# Reading a nanobody interface on a DUF1398 protein

The surface this nanobody covers has a helix on one side, where a leucine sits among charged side chains, and a proline-bearing loop on the other, flanked by histidine and aromatic residues. A nearby loop offers a methionine. The target is a DUF1398 domain-containing protein from Bacillales.

Target sequence: MNVQEVKRISEVSKLERWPYPRTFQALIDAGVTSYRTEVADNFTVYMGEGDRYEDMNSAMAEKSEIADEFHGDEVKSGLVHHQQHRTPYADFLKDMAKAGVHYYIVDMPGRMITYTSGRPGESYAEAIPAFE

Starting nanobody: QVQLVESGGGLVQAGGSLRLSCAASGLTISRGRMAWYRQAPGKEREWVAAILTGNGVTRYADSVKGRFTISRDNAKNTVYLQMNSLKPEDTAVYYCNVYEAGGGGLSSDYWGQGTQVTVSA

Numbering runs sequentially along each chain, not by an antibody scheme. All structures and all shifts in binding described here are computed, and none has been checked by experiment. Each mutant is built from, and compared with, the current lead, which is initially the starting nanobody.

## The charged helix and the proline loop

The first mutant is L52→Y/D109→Q. In the binder's CDR2, L52 rests against E11, K14 and L15 of the target helix, while D109 in CDR3 forms a salt bridge with target R17.

Predicted affinity falls sharply. The mutant cannot be placed reliably on the target, so its contacts are unknown. Tyrosine may fit the helix poorly, and glutamine gives up the charge that pairs with the arginine; either could be responsible.

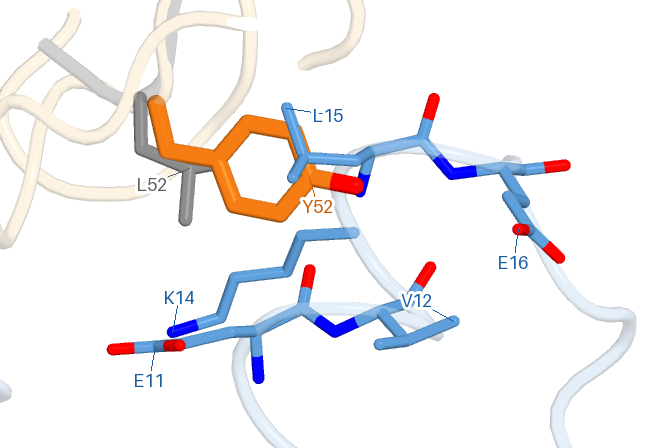
L52→Y overlaid on the lead's pose near target E11, K14 and L15, with the old side chain gray, the new one orange and target residues blue. The close-ups each come from a single predicted structure, whose polar contacts are dashed; only those that persist from model to model count as bonds in the text.

L27→S/Y110→F changes two binder residues that lie against target P88. L27 belongs to CDR1, and Y110, in CDR3, also hydrogen-bonds to the backbone of target R86.

The pair is predicted to destabilize the complex greatly, and no dependable arrangement emerges. Serine offers the proline ring little nonpolar surface, and phenylalanine lacks tyrosine's hydroxyl. This mutant alone cannot tell us which loss matters.

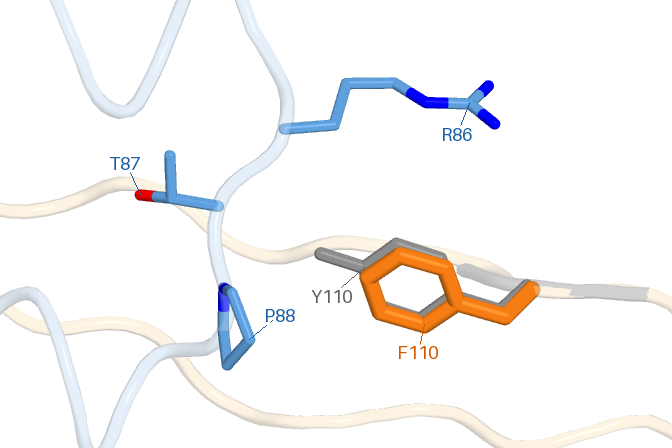
Y110→F superimposed on the lead's pose, beside target R86, T87 and P88.

Next comes R59→V/Y99→V. R59 in CDR2 makes a salt bridge with target E16, and Y99 in CDR3 lies along target R17.

There is a large fall in predicted affinity, with the binding geometry left uncertain. A short, neutral valine can replace neither an ion pair nor a broad aromatic face, so both contacts probably suffer.

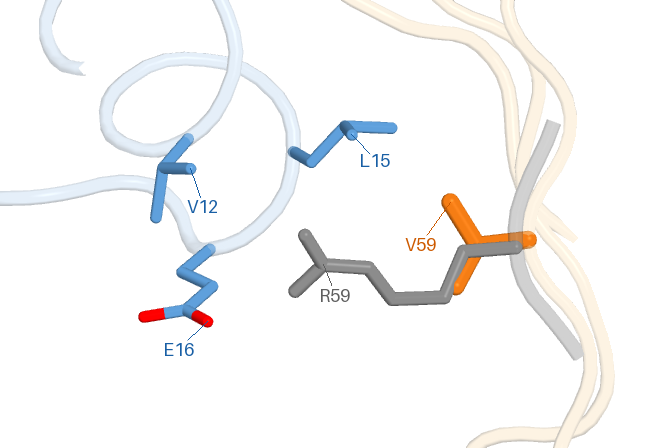
R59→V placed on the lead's pose, with target V12, L15 and E16.

R59→K/D109→R alters the binder's salt bridges to target E16 and R17, respectively, keeping the charge at the first position and reversing it at the second.

Predicted affinity falls steeply, and the model settles on no trustworthy pose. Repulsion between the new arginine and target R17 is a plausible cause, though the shorter lysine may also reach its partner less well.

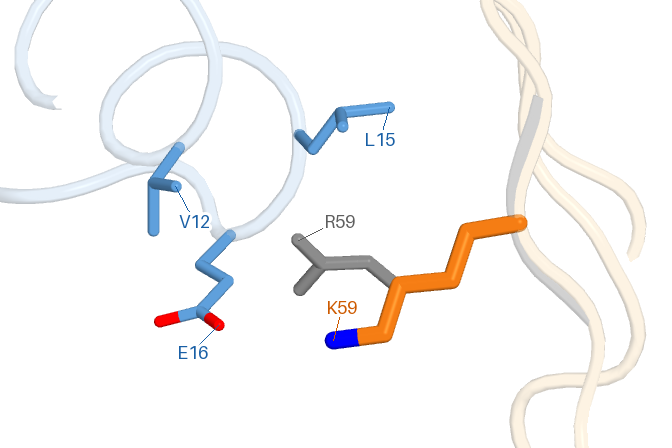
R59→K overlaid on the lead's pose, near target V12, L15 and E16.

## The methionine patch and the helix face

R31→L/V57→L/Y110→F involves all three CDRs. R31 in CDR1 touches target M60 and hydrogen-bonds to the backbone of target S58 and A59. V57 in CDR2 only grazes target E11 and L15, and Y110 contacts target P88 and the R86 backbone.

This mutant is predicted to stabilize the complex and becomes the current lead, with all three substitutions carried forward. L31 nestles against target N42, M60 and A90, L57 now sits on target E11 and L15, and F110 covers target T87 and P88. Binder N55 also gains contact with target N57, while binder E100 and L106 lose some packing. Better nonpolar fit may outweigh the lost hydrogen bonds, but the credit cannot be divided. Since F110 is tolerated here, L27→S becomes the likelier culprit in the earlier pair.

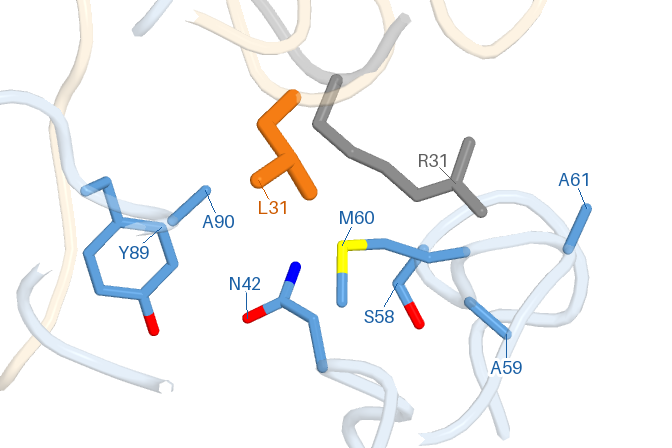
R31→L among target N42, S58, A59, M60 and A90.

In L52→S/G103→S, serine replaces both the leucine on target E11, K14 and L15 and a CDR3 glycine whose backbone hydrogen-bonds to target Y104 and Y115.

Strong destabilization is predicted, without a pose reliable enough to read. Serine probably leaves the helix poorly covered, and the loop may need backbone angles that glycine adopts most easily.

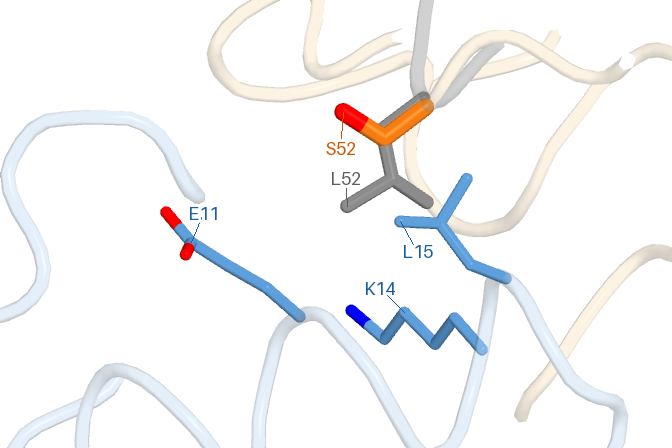
L52→S superimposed on the lead's pose, facing target E11, K14 and L15.

The residues changed in R33→K/I51→V/L57→Y surround target L15. R33 in CDR1 hydrogen-bonds to its backbone and touches target K14, L15 and R17, bringing a positive charge close to that arginine. In CDR2, I51 brushes target L15, and L57 covers target E11 and L15.

Predicted affinity falls a long way, and the new contacts cannot be assigned. Lysine retains the like charge while perhaps losing the hydrogen bond, and tyrosine may crowd the helix.

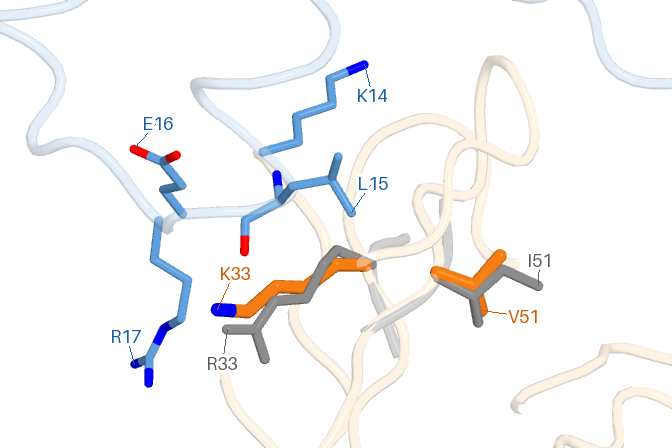
R33→K/I51→V placed on the lead's pose, with target K14, L15, E16 and R17.

R33→V/L106→S changes the same arginine, beside target K14, L15 and R17, together with a CDR3 leucine that in the current lead leans on target Q83 and F92.

Predicted affinity rises, and both substitutions pass into the new current lead. V33 keeps contact with target K14 and L15, and S106 hydrogen-bonds to target H82. Further hydrogen bonds form from binder N97 to target R17 and from the binder's G103 backbone to target Y35. Unlike lysine, valine removes the positive charge, which may relieve repulsion and free target R17 for a new partner. Serine may also help CDR3 settle.

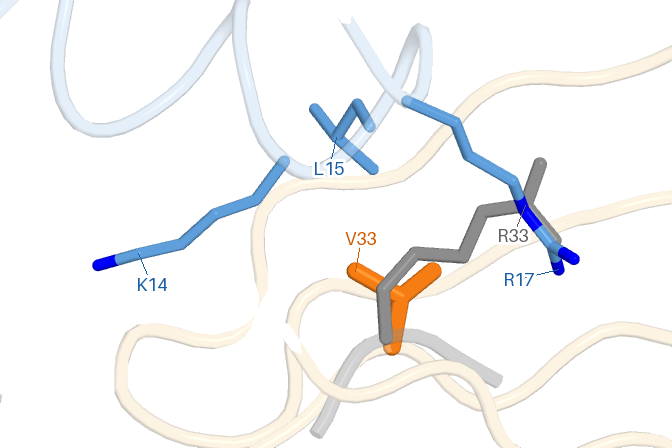
R33→V beside target K14, L15 and R17.

## Around the target's P88, H82 and L15

L57→M/F110→M puts methionine in place of the leucine on target E11 and L15 and the phenylalanine on target P88.

The result is a large predicted destabilization. Both methionines keep those partners, so the contacts explain little directly. Among other shifts, binder L27 leaves target P88, and the hydrogen bond to target Y35 passes from binder G103 to G104. Flexible methionines may hold these surfaces less precisely than a branched chain and a ring.

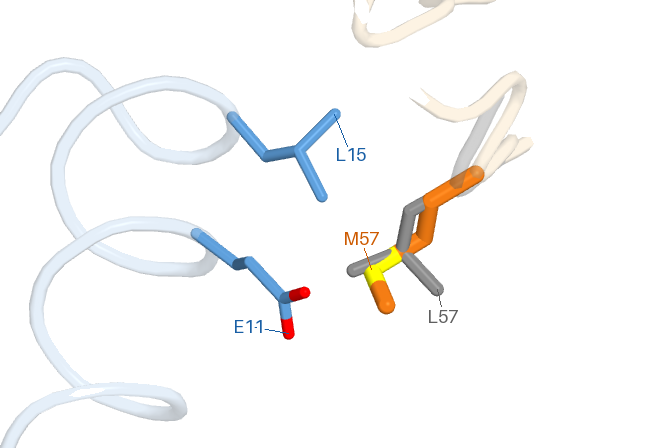
L57→M against target E11 and L15.

Consider L27→V/S106→T, where the leucine touches target P88 and the serine hydrogen-bonds to target H82.

Predicted affinity is essentially unchanged, and the current lead stays. V27 has no persistent partner, and T106 rests against target H82 without the hydrogen bond. Neither original interaction seems indispensable, unless the changes offset each other. Position 27 may need nonpolar character, which valine has and serine lacks, more than direct contact.

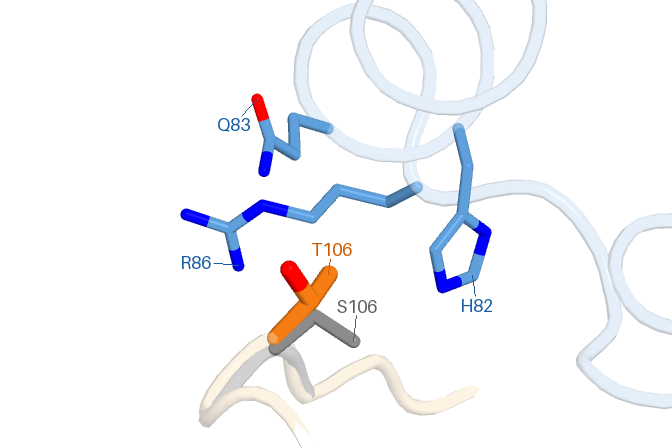
S106→T near target H82, Q83 and R86.

G26→R/F110→L replaces a CDR1 glycine at the fringe of target P88 and D91, along with the ring that covers that proline.

Predicted affinity falls heavily. Neither new side chain keeps hold of the target, and binder L27 and framework residue V2 also lose target P88. The aromatic ring may organize this whole cluster, although replacing the glycine could disturb it too.

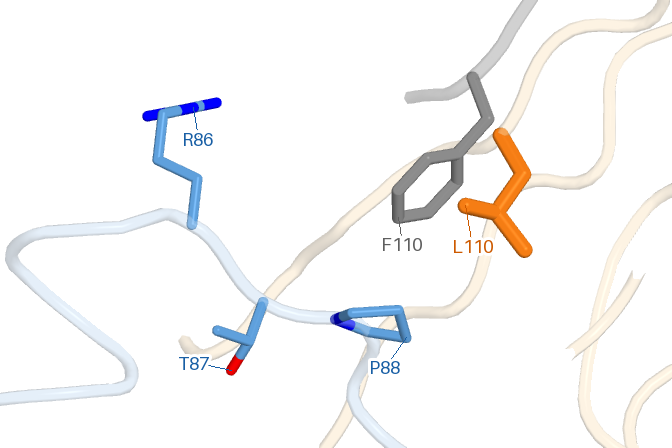
F110→L with target R86, T87 and P88.

G26→Y/L52→Y introduces two tyrosines, one at the glycine skimming target P88 and D91, the other at the leucine on target E11, K14 and L15.

Together they are predicted to destabilize the complex severely. Each retains its predecessor's neighbors, while CDR3 contacts shift, including loss of the bond from binder G103 to target Y35. The cause is not evident from the contacts, but a second poor result with Y52 suggests that leucine's shape suits the helix better.

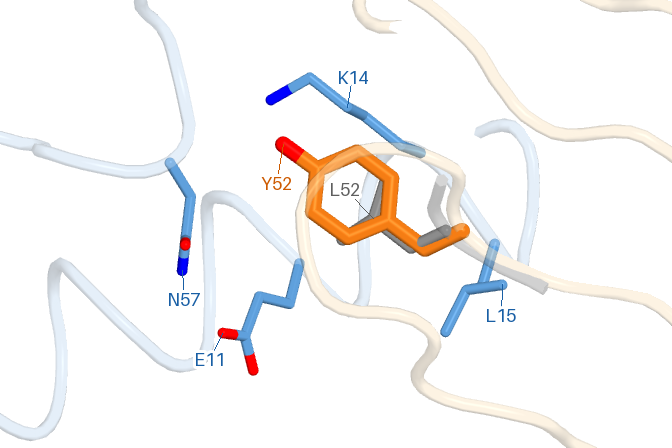
L52→Y beside target E11, K14, L15 and N57.

## CDR3 and the rim of the site

N97→S/G102→I/F110→M lies wholly in CDR3. N97 hydrogen-bonds to target R17, G102 lightly touches target Y89, and F110 covers target P88.

Predicted affinity falls sharply, and no convincing pose is found. Serine may be too short for the hydrogen bond, isoleucine may constrain the loop, and methionine again removes the ring.

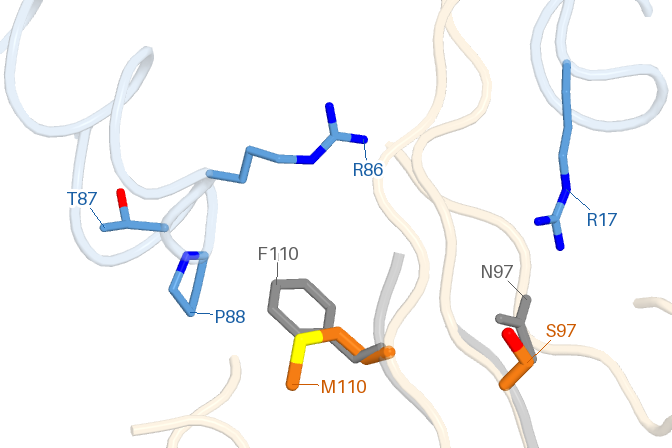
N97→S/F110→M overlaid on the lead's pose, with target R17, R86, T87 and P88.

G26→N/S106→L changes the glycine near target P88 and D91 and returns leucine to the position that hydrogen-bonds to target H82.

The mutant is predicted to destabilize the complex. N26 only grazes target P88. L106 touches target H82 and Q83, but its side chain cannot hydrogen-bond, and binder G103 loses its bond to target Y35. A small hydroxyl-bearing residue may seat the loop better.

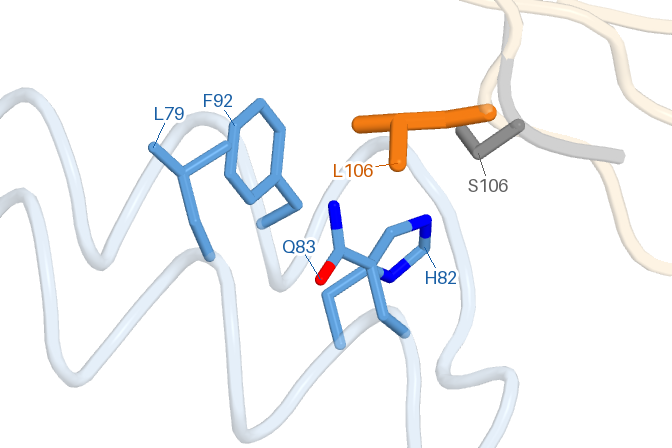
S106→L among target L79, H82, Q83 and F92.

T28→R/N55→R adds two positive charges. T28 in CDR1 is marginally in contact with target M60 and A90, while N55 in CDR2 hydrogen-bonds to target E11 and touches target N57.

A steep fall in predicted affinity follows. R28 finds no lasting partner. R55 forms salt bridges with target E11 and D55 but also approaches the positive target K7. Repulsion and the cost of stripping water from charged groups may outweigh the new ion pairs.

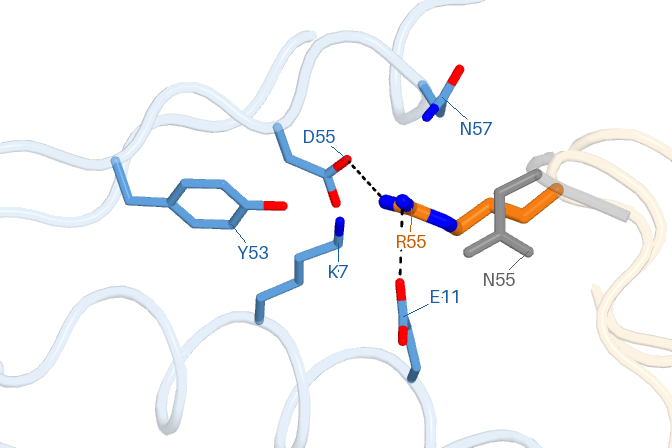
N55→R near target K7, E11, D55 and N57.

In S106→L/S108→Y, two CDR3 serines grow larger. The first hydrogen-bonds to target H82, and the second lies against target R86.

Predicted affinity falls. Y108 touches both target residues and hydrogen-bonds to the histidine's backbone, while L106 contacts target Q83. Binder G103 again loses target Y35, which points toward the shared leucine substitution without isolating it.

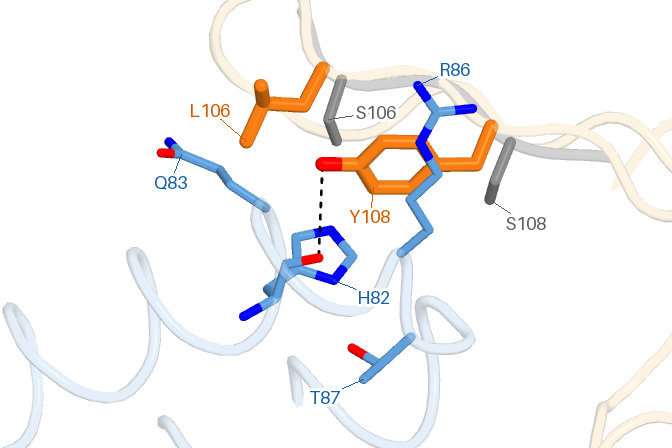
S106→L/S108→Y with target H82, Q83, R86 and T87.

N55→I/Y99→W/G105→I replaces the asparagine bonded to target E11, the tyrosine on target R17, and a CDR3 glycine that just reaches target Y20.

The predicted destabilization is large. I55 touches target E11 and N57 without a hydrogen bond, and W99 spans target K14 and R17. I105 meets target F92, Y104 and I113 and bonds through its backbone to target Q83, but binder G103 loses its bond to target Y104. The added packing apparently fails to repay the lost polar contacts or possible loop strain.

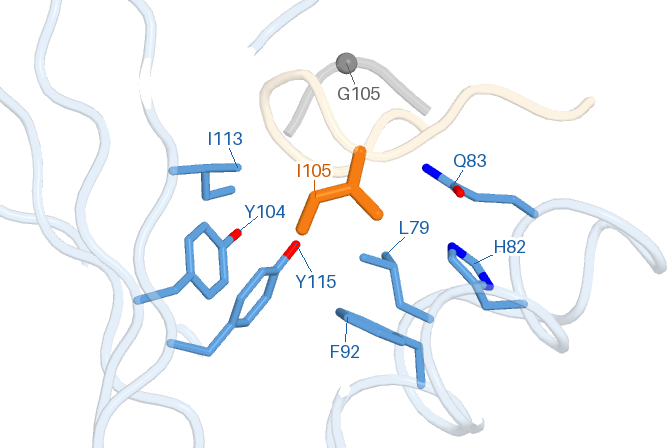
G105→I among target Q83, F92, Y104 and I113.

L52→G/G105→S removes the side chain on target E11, K14 and L15 and adds one at the glycine near target Y20.

Predicted affinity falls far below that of the current lead. S105 now contacts target Y20, but G52 scarcely reaches target L15, and binder N55 and G103 lose their bonds to target E11 and Y35, respectively. Leucine probably both covers the helix and supports the neighboring part of CDR2.

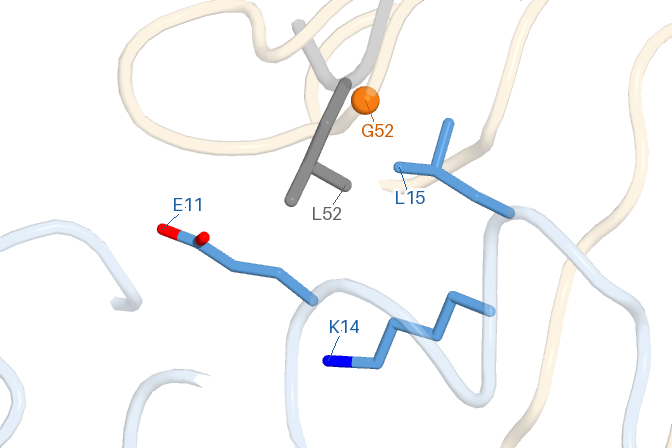
L52→G facing target E11, K14 and L15.

## The interface as a whole

The best design overall carries R31→L/R33→V/V57→L/L106→S/Y110→F. Its predicted affinity is far above that of the starting nanobody, and its interface is modelled with confidence.

Final nanobody: QVQLVESGGGLVQAGGSLRLSCAASGLTISLGVMAWYRQAPGKEREWVAAILTGNGLTRYADSVKGRFTISRDNAKNTVYLQMNSLKPEDTAVYYCNVYEAGGGGSSSDFWGQGTQVTVSA

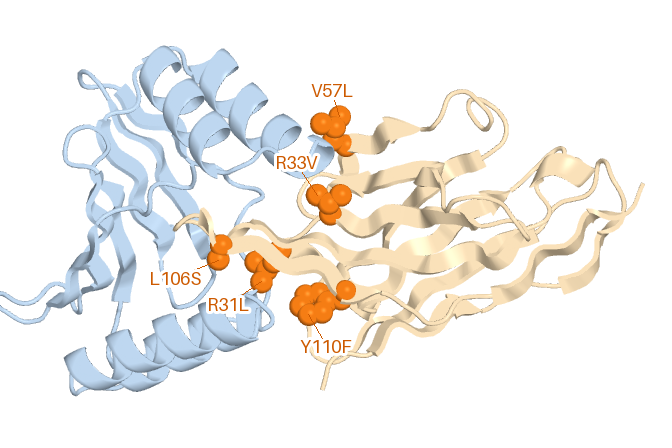
The whole final complex, with the target pale blue, the binder pale orange and side chains that differ from the start shown as orange spheres.

The predictions favor compact aliphatic side chains around target L15, supplied by binder V33, L52 and L57, and a leucine at binder position 31 against target M60. Over target P88 they favor an aromatic ring at binder position 110, accompanied by V2 and a nonpolar residue at 27. Because substitutions always come in combination, these preferences are inferences.

The favored polar contacts pair binder N55 with target E11, binder R59 with target E16, and binder N97 with target R17, against which binder Y99 also rests. CDR3 fares best with serine or threonine at 106 and with its glycines intact, the G103 backbone bonding to target Y35 and Y104.

The predictions argue against positive charge near target R17, against shrinking or enlarging binder L52, and against losing the ring at binder position 110. They also discourage bulky or charged additions at the rim, even where these create new contacts.